Client: Which surface of the target, an acyl-CoA-binding protein from Neisseriales, does this 94-residue minibinder cover?

Target: MSELEQQFIEMVEAVKNATINFQPNNIEKLKLYAFYKQATIGDIQGECPSVMNMVERAKWNAWNAIKGWSKEKAMQAYIDILKDK

Starting binder: SKEESARLSHKIAIKTLKDIIEVLKIYIKKLEKLIKKGKKGSKKFKKLKKKAKKTIKDSKELIKDFEKIDPTKPNKKLDKKANKLLNKVLKLIN

Co-folded model of the target and the binder:
């Protein structure tokens, strides 16, 4: 397990357990979601949700916008958003 | 990078505002049907329709504002406005 991967896992756990002082707004939540999915799964799968399902559609759009990013790039971006507070 | 993260925020904001406009157009059509039926509360439905139309106008203006800025640089003021509009719409249509 790489140092980057260990750091990413630790940050995910810190967010999950609320052990850091971070209150994300809606855009920040969408970015963290997209970075997490790209880091753990890779490129987005599935179709764009209906506009009437606004939250799921926003999640889809955020992940789709970083299609092609490497898992490592997504891990670093996840870490960076939390460190840049 | 910070630039790539800001560009993502910019894309998310613009796409969200465009989706808000589409949702509100659908919502307005629903309100127009209720008003046409002459149900009690049509004054309330006319107020909601007016609010939805204003929110569409504000969303279009905010999209133009986002399109004028450098997408690689954070803009907290515009991000805050987009977040407020999204919360307003989620509350309005529920």
């Amino acid at each position: 397990m790489s140092e980057l991967e260990q750091q990413f896992i630790e940050m995910v756990e810190a967010v999950k357990n609320a052990t850091i002082n971070f209150q994300p707004n809606n855009i920040e939540k969408l970015k963290l979601y997209a970075f997490y999915k790209q880091a753990t799964i890779g490129d987005i799968q599935g179709e764009c949700p209906s506009v009437m399902n606004m939250v799921e559609r926003a999640k889809w759009n955020a992940w789709n916008a970083i299609k092609g990013w490497s898992k490592e790039k997504a891990m670093q971006a996840y870490i960076d958003i939390l460190k840049d507070k | 990078s910070k630039e790539e993260s800001a560009r993502l925020s910019h894309k998310i904001a613009i796409k969200t505002l465009k989706d808000i406009i589409e949702v509100l157009k659908i919502y307005i059509k629903k309100l127009e049907k209720l008003i046409k039926k002459g149900k009690k509360g049509s004054k309330k439905f006319k107020k909601l329709k007016k609010k939805a139309k204003k929110t569409i106008k504000d969303s279009k203006e905010l999209i133009k504002d986002f399109e004028k800025i450098d997408p690689t640089k954070p803009n907290k003021k515009l991000d805050k406005k987009a977040n407020k509009l999204l919360n307003k719409v989620l509350k309005l249509i529920n």

Consultant: Its first and third helices cover a mostly helical surface and nearby loops. No binding has been measured; all structures and outcomes here are computed predictions. Each candidate carries substitutions in the best binder so far, the reference, and is compared with it.

Client: Binder Ile26, in the first helix, rests against target Met52. Should isoleucine 26 to threonine bind worse than the reference?

Consultant: No, it is predicted to bind about the same. Threonine keeps that contact, so a smaller branched side chain seems sufficient.

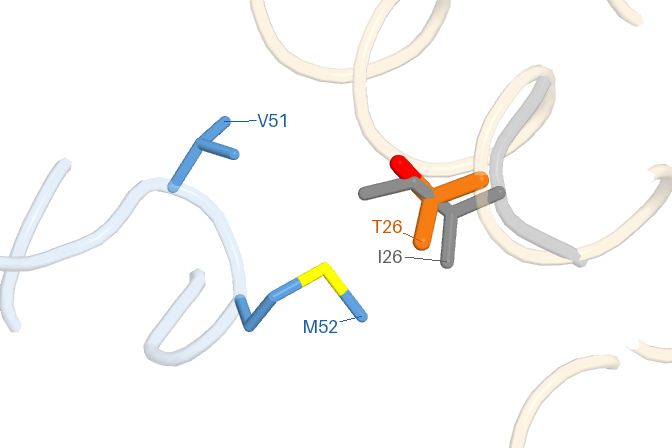
Isoleucine 26 to threonine, with the old side chain gray, the new one orange, and target Val51 and Met52 blue. Here and below, any dashes link polar atoms that lie close in one sampled model; the text follows the consensus of the predictions, so the two can differ.

Client: In the binder's third helix, Leu90 grazes target Met54. Is leucine 90 to threonine likely to make it stickier?

Consultant: No, predicted binding is unchanged. Threonine makes no lasting contact, and there was probably little to lose.

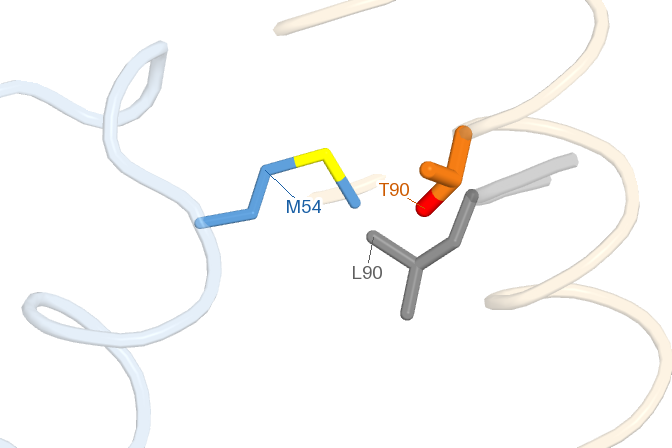
Leucine 90 to threonine, with target Met54.

Client: Binder Leu8 nestles against target Lys31, Phe35 and Ile66, while binder Lys11 and Leu90 skim target Ala65 and Met54. Would leucine 8 to glutamine, lysine 11 to serine and leucine 90 to methionine improve our hit?

Consultant: No, a large setback is predicted. Gln8 keeps its neighbours and hydrogen-bonds to the backbone of target Ala62, Ser11 stays marginal, and Met90 finds no steady partner. A polar amide in that greasy patch is the likeliest cause, though it is not isolated.

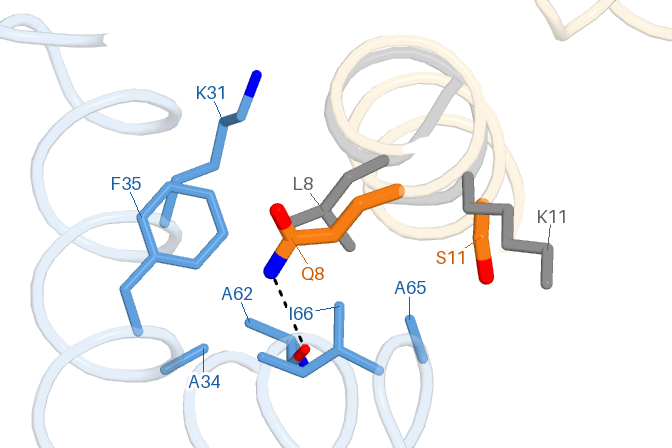
Leucine 8 to glutamine and lysine 11 to serine, with target Lys31, Phe35, Ala62, Ala65 and Ile66.

Client: Binder Asn87, in the third helix, hydrogen-bonds to target Asn26. Does asparagine 87 to histidine outperform the reference?

Consultant: No, they are expected to perform alike. Histidine only brushes Asn26, suggesting that this bond is dispensable.

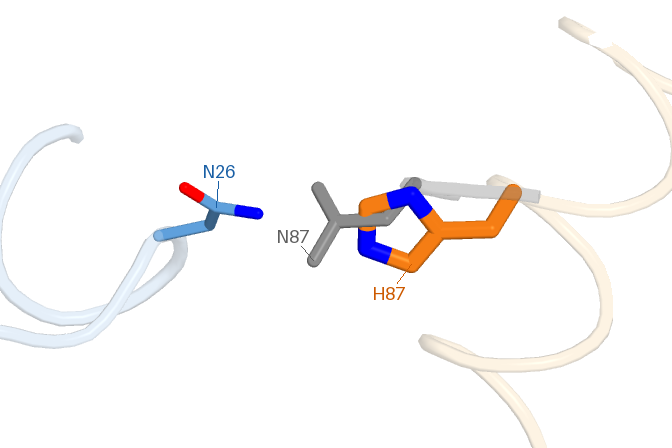
Asparagine 87 to histidine, with target Asn26.

Client: Binder Glu4 touches target Trp69 and forms a salt bridge with target Lys73. Binder Ile20 grazes target Met54, and binder Asp79 meets target Ile27. With glutamate 4 to valine, isoleucine 20 to lysine and aspartate 79 to valine, is binding stronger or weaker?

Consultant: Neither; it is computed to be about equal. Val4 keeps Trp69 without the salt bridge, Lys20 reaches Met54, and Val79 hardly touches the target. Gains and losses may cancel.

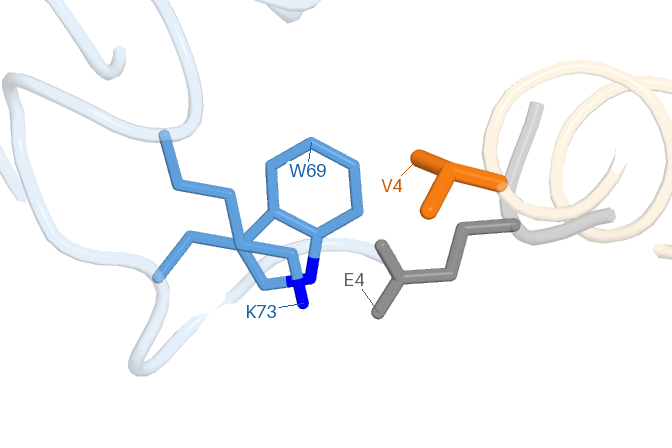
Glutamate 4 to valine, with target Trp69 and Lys73.

Client: Binder Ser5, early in the first helix, hydrogen-bonds to target Lys31. Is serine 5 to threonine a downgrade?

Consultant: No, the prediction is essentially a lateral move. Threonine leans against Lys31 instead, perhaps compensating for the lost hydrogen bonding.

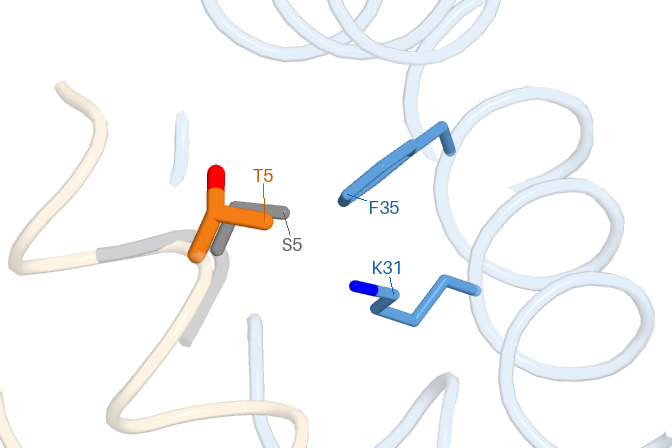
Serine 5 to threonine, with target Lys31 and Phe35.

Client: Binder Lys2 brushes target Asp84, binder Glu4 meets target Trp69 and Lys73, and binder Asn87 bonds to target Asn26. Should lysine 2 to aspartate, glutamate 4 to aspartate and asparagine 87 to lysine worsen binding?

Consultant: No, expect about the same. Asp4 keeps the salt bridge, Asp2 approaches the like charges of target Asp80 and Asp84, and Lys87 loses contact. Binder Asn83 also loses its bonds to Asn26, so these polar contacts appear forgiving.

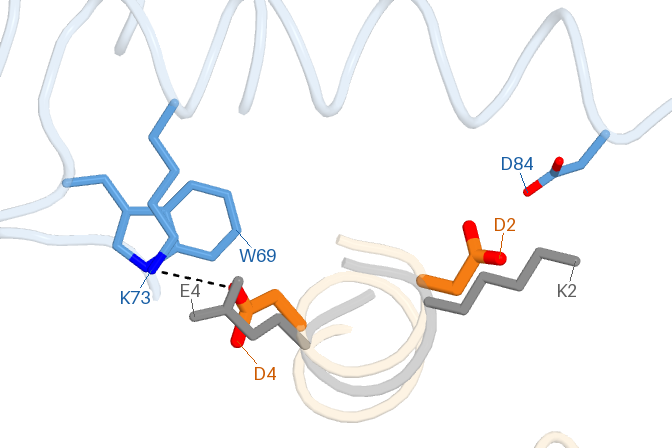
Glutamate 4 to aspartate and lysine 2 to aspartate, with target Trp69, Lys73 and Asp84.

Client: Binder Val23, in the first helix, sits against target Val51 and Met54. Is valine 23 to glycine likely to be stickier?

Consultant: Yes, it is predicted to be stickier, and it becomes the reference. Glycine scarcely touches the target, but binder Leu24 and Ile93 now settle against Met54. Glycine usually destabilizes a helix, yet here removing the side chain may make room for the methionine.

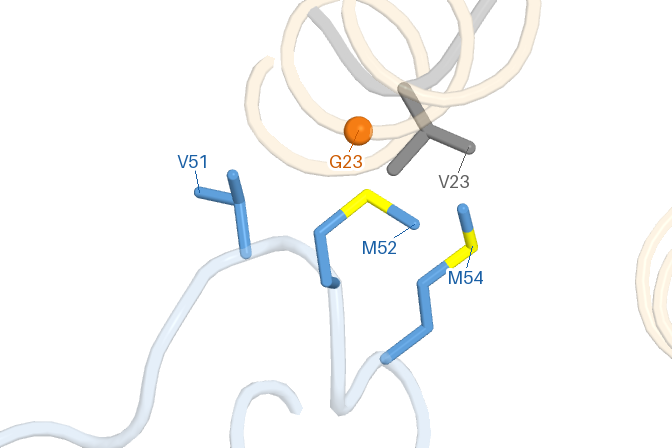
Valine 23 to glycine, with target Val51, Met52 and Met54.

Client: Binder Ser5 bonds to target Lys31, binder Lys15 lies against target Asn61 near the positive Arg57, and binder Leu24 meets target Met54. Would serine 5 to tyrosine, lysine 15 to tyrosine and leucine 24 to isoleucine improve our hit?

Consultant: No, that is a predicted setback. Tyr5 trades Lys31 for target Trp69, Ala77 and Asp80, Tyr15 keeps Asn61, and Ile24 only skims Met54. Loosening the hold on Lys31 or Met54 could be responsible.

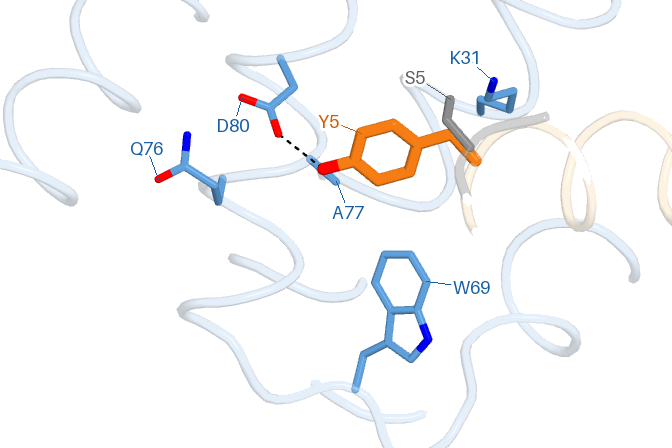
Serine 5 to tyrosine, with target Lys31, Trp69, Ala77 and Asp80.

Client: Binder Asp19 touches target Val51, pairs with target Arg57 and hydrogen-bonds to target Asn61. Binder Lys2 grazes target Asp84, as binder Thr16 does target Leu30 and Ala58. Does a candidate with lysine 2 to arginine, threonine 16 to serine and aspartate 19 to glutamate outperform the reference?

Consultant: No, it is predicted to underperform badly. Arg2 gains a salt bridge to Asp84, Ser16 stays marginal, and Glu19 keeps its polar partners but leaves Val51. Binder Ile12 and Leu24 lose their packing with target Ala62 and Met54, respectively. The fit may be disturbed, though no single substitution can be blamed.

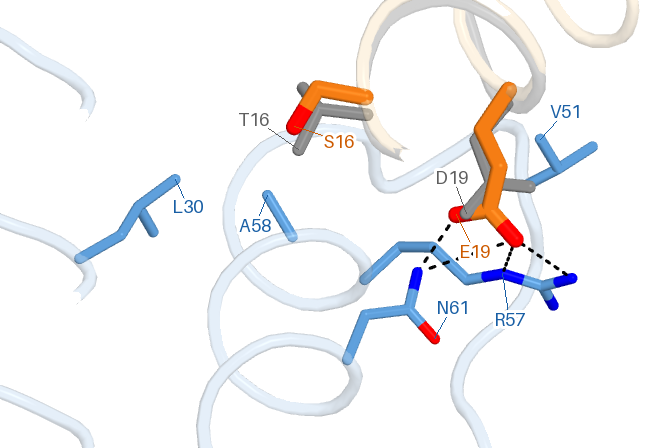
Aspartate 19 to glutamate and threonine 16 to serine, with target Leu30, Val51, Arg57 and Asn61.

Client: In this reference, binder Asp79 on the third helix has no lasting target contact. Is binding stronger or weaker with aspartate 79 to tyrosine?

Consultant: Neither; about equal, as modelled. Tyrosine finds no steady partner either, which probably explains the tie.

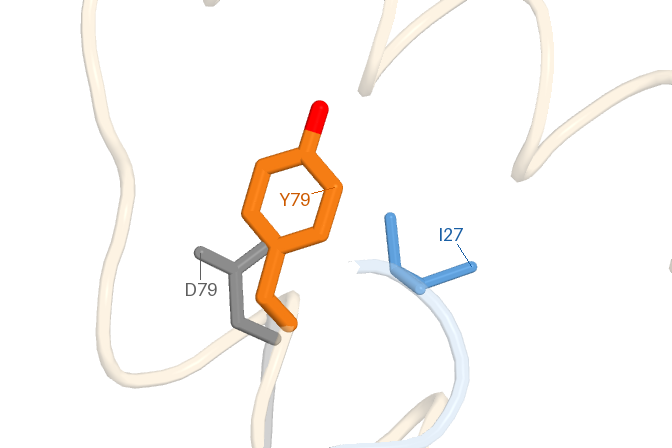
Aspartate 79 to tyrosine, with target Ile27.

Client: Binder Ile12 sits among target Ile27, Leu30 and Ala62, while binder Lys2 brushes target Asp84 and binder Leu24 meets target Met54. Is combining lysine 2 to glutamine, isoleucine 12 to glutamate and leucine 24 to methionine a downgrade?

Consultant: Yes, a severe predicted downgrade. No reliable bound arrangement emerges, so the new contacts are unknown. Burying a charge at position 12 is a plausible cause, but the other substitutions may contribute.

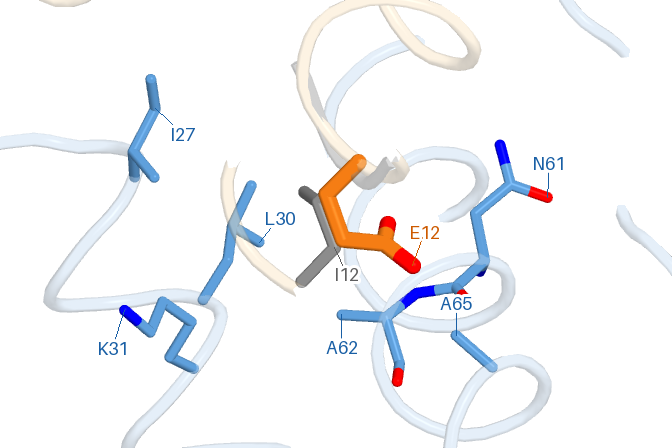
Isoleucine 12 to glutamate, with target Ile27, Leu30, Lys31 and Ala62.

Client: Binder Glu22, Leu24 and Ile26 touch target Val51, Met54 and Met52, respectively. Should glutamate 22 to leucine, leucine 24 to phenylalanine and isoleucine 26 to valine worsen binding?

Consultant: No, this candidate is expected to bind better, and it becomes the reference, retaining Gly23. Each new side chain keeps its predecessor's partner. Leucine may suit the nonpolar Val51 better, and aromatic rings often pair well with methionine, but the credit cannot be divided.

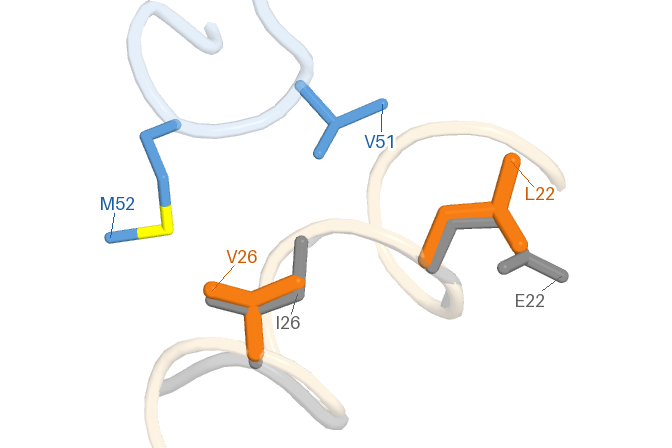
Isoleucine 26 to valine and glutamate 22 to leucine, with target Val51 and Met52.

Client: Binder Phe24 now lies against target Met54. Is phenylalanine 24 to valine likely to be stickier?

Consultant: No, it is predicted to be less sticky. Valine hardly reaches Met54, probably because it is short and branches close to the backbone.

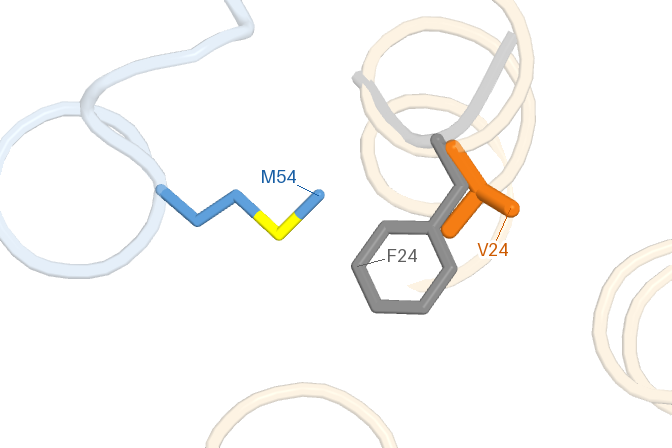
Phenylalanine 24 to valine, with target Met54.

Client: Binder Glu4 pairs with target Lys73, binder Ser9 hydrogen-bonds to target Lys31, and Phe45 in the binder's second helix has no steady target contact. Would glutamate 4 to aspartate, serine 9 to alanine and phenylalanine 45 to tyrosine improve our hit?

Consultant: No, expect a setback. Asp4 keeps the salt bridge and Tyr45 stays off the interface, but Ala9 loses the bond to Lys31, and binder Ser5 loses its backbone bond there. That may be the cost, although an effect of Tyr45 on the fold is possible.

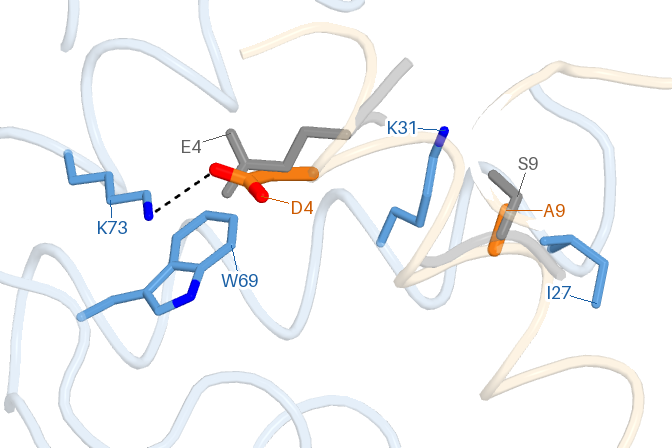
Glutamate 4 to aspartate and serine 9 to alanine, with target Ile27, Lys31, Trp69 and Lys73.

Client: Binder Leu22 rests on Val51 in a target loop. Does leucine 22 to phenylalanine outperform the reference?

Consultant: No, they perform alike in the predictions. The ring keeps the same partner, so its extra bulk seems to add nothing.

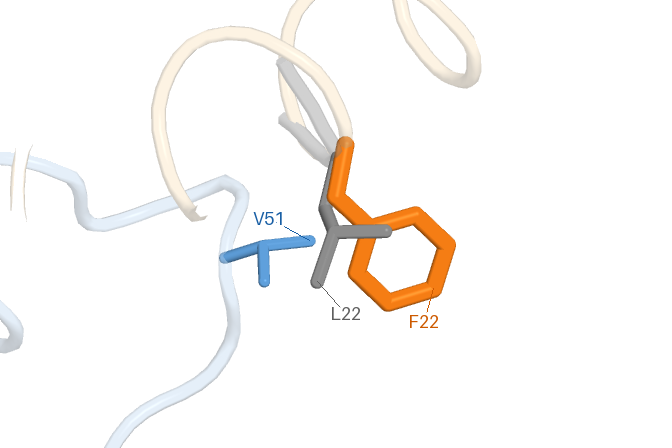
Leucine 22 to phenylalanine, with target Val51.

Client: Binder Gly23 only skims target Val51, Met52 and Met54. Is binding stronger or weaker with glycine 23 to valine?

Consultant: Weaker, as computed. Valine contacts Val51, but binder Phe24 and Ile93 lose their hold on Met54. This supports the idea that valine here obstructs its neighbours' packing.

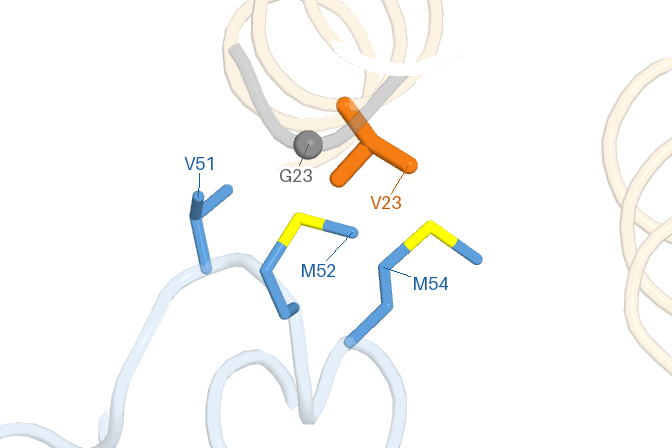
Glycine 23 to valine, with target Val51, Met52 and Met54.

Client: Binder Ser5 bonds to target Lys31, binder Phe24 meets target Met54, and binder Asn83 touches target Asn25 and bonds to target Asn26. Is combining serine 5 to asparagine, phenylalanine 24 to leucine and asparagine 83 to serine a downgrade?

Consultant: No, it is modelled as a lateral move. Asn5 bonds to target Lys31 and Asp84, Ser83 keeps both asparagines, and Leu24 only grazes Met54. Gains elsewhere, including a salt bridge from binder Lys76 to target Glu28, may offset the looser packing.

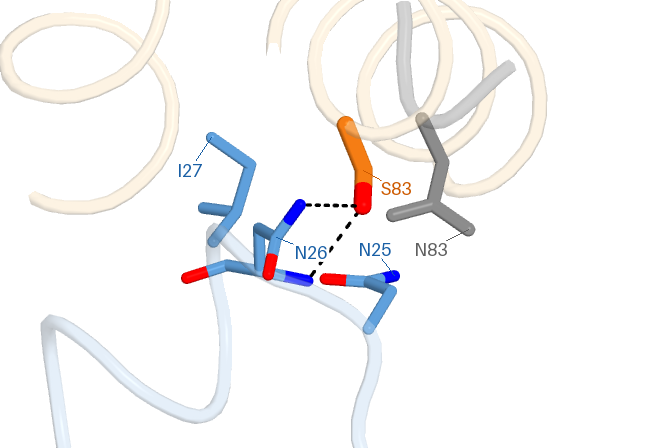
Asparagine 83 to serine, with target Asn25, Asn26 and Ile27.

Client: Binder Val26 touches target Met52, binder Leu86 covers target Asn26 and Ile27, and binder Asn87 bonds to that asparagine. Should valine 26 to isoleucine, leucine 86 to glutamate and asparagine 87 to glutamate worsen binding?

Consultant: Yes, predicted binding is worse. Ile26 keeps Met52 and both glutamates hydrogen-bond to target Asn26, but the leucine's packing disappears. That loss seems the likeliest cause, since binder positions 26 and 87 tolerate other substitutions.

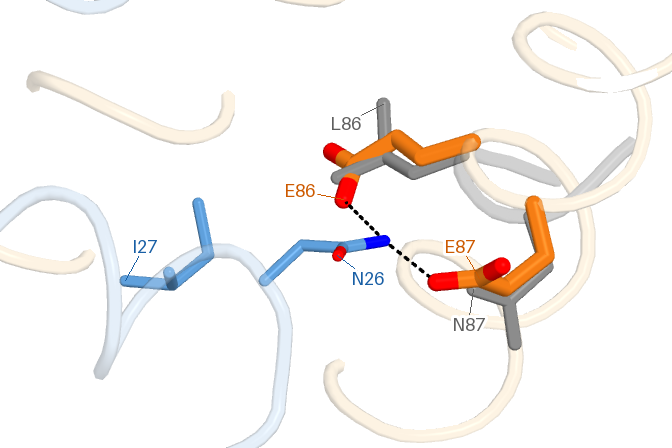
Leucine 86 to glutamate and asparagine 87 to glutamate, with target Asn26 and Ile27.

Client: Which design comes out best overall?

Consultant: The one carrying glutamate 22 to leucine, valine 23 to glycine, leucine 24 to phenylalanine and isoleucine 26 to valine. It is predicted to bind far better than the start, with a confidently modelled interface.

Its sequence: SKEESARLSHKIAIKTLKDIILGFKVYIKKLEKLIKKGKKGSKKFKKLKKKAKKTIKDSKELIKDFEKIDPTKPNKKLDKKANKLLNKVLKLIN

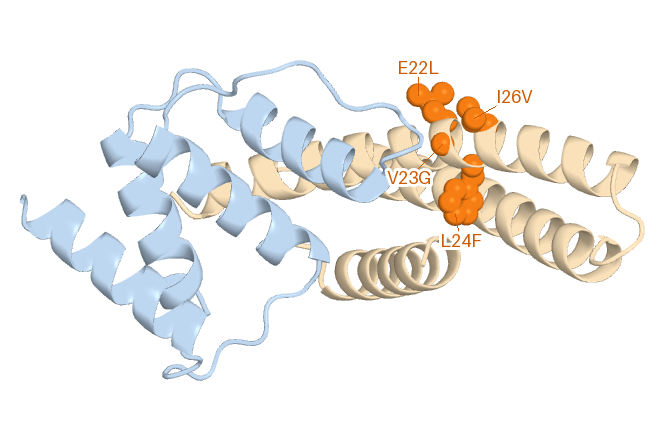
The whole final complex, with the target pale blue, the binder pale orange and the changed side chains as orange spheres.

Client: What does this target want from a binder?

Consultant: The predictions favor nonpolar cover for target Val51, Met52 and Met54. On the binder, that means leucine or phenylalanine at 22, phenylalanine at 24, a modest branched residue at 26, and Ile93, with glycine at 23 apparently leaving room.

They also favor keeping binder Leu8, Ile12 and Leu86 hydrophobic and binder Ser9 bonded to target Lys31, though that evidence comes from combined substitutions. Binder Asp19 supplies a short acid for target Arg57 and Asn61, and asparagine or serine at 83 suits target Asn26. Binder positions 79, 87 and 90 look more tolerant.

They argue against valine at 23 or 24 and, less certainly, against polar or charged side chains at 8, 12 and 86. An added hydrogen bond or salt bridge does not reliably make up for lost nonpolar packing.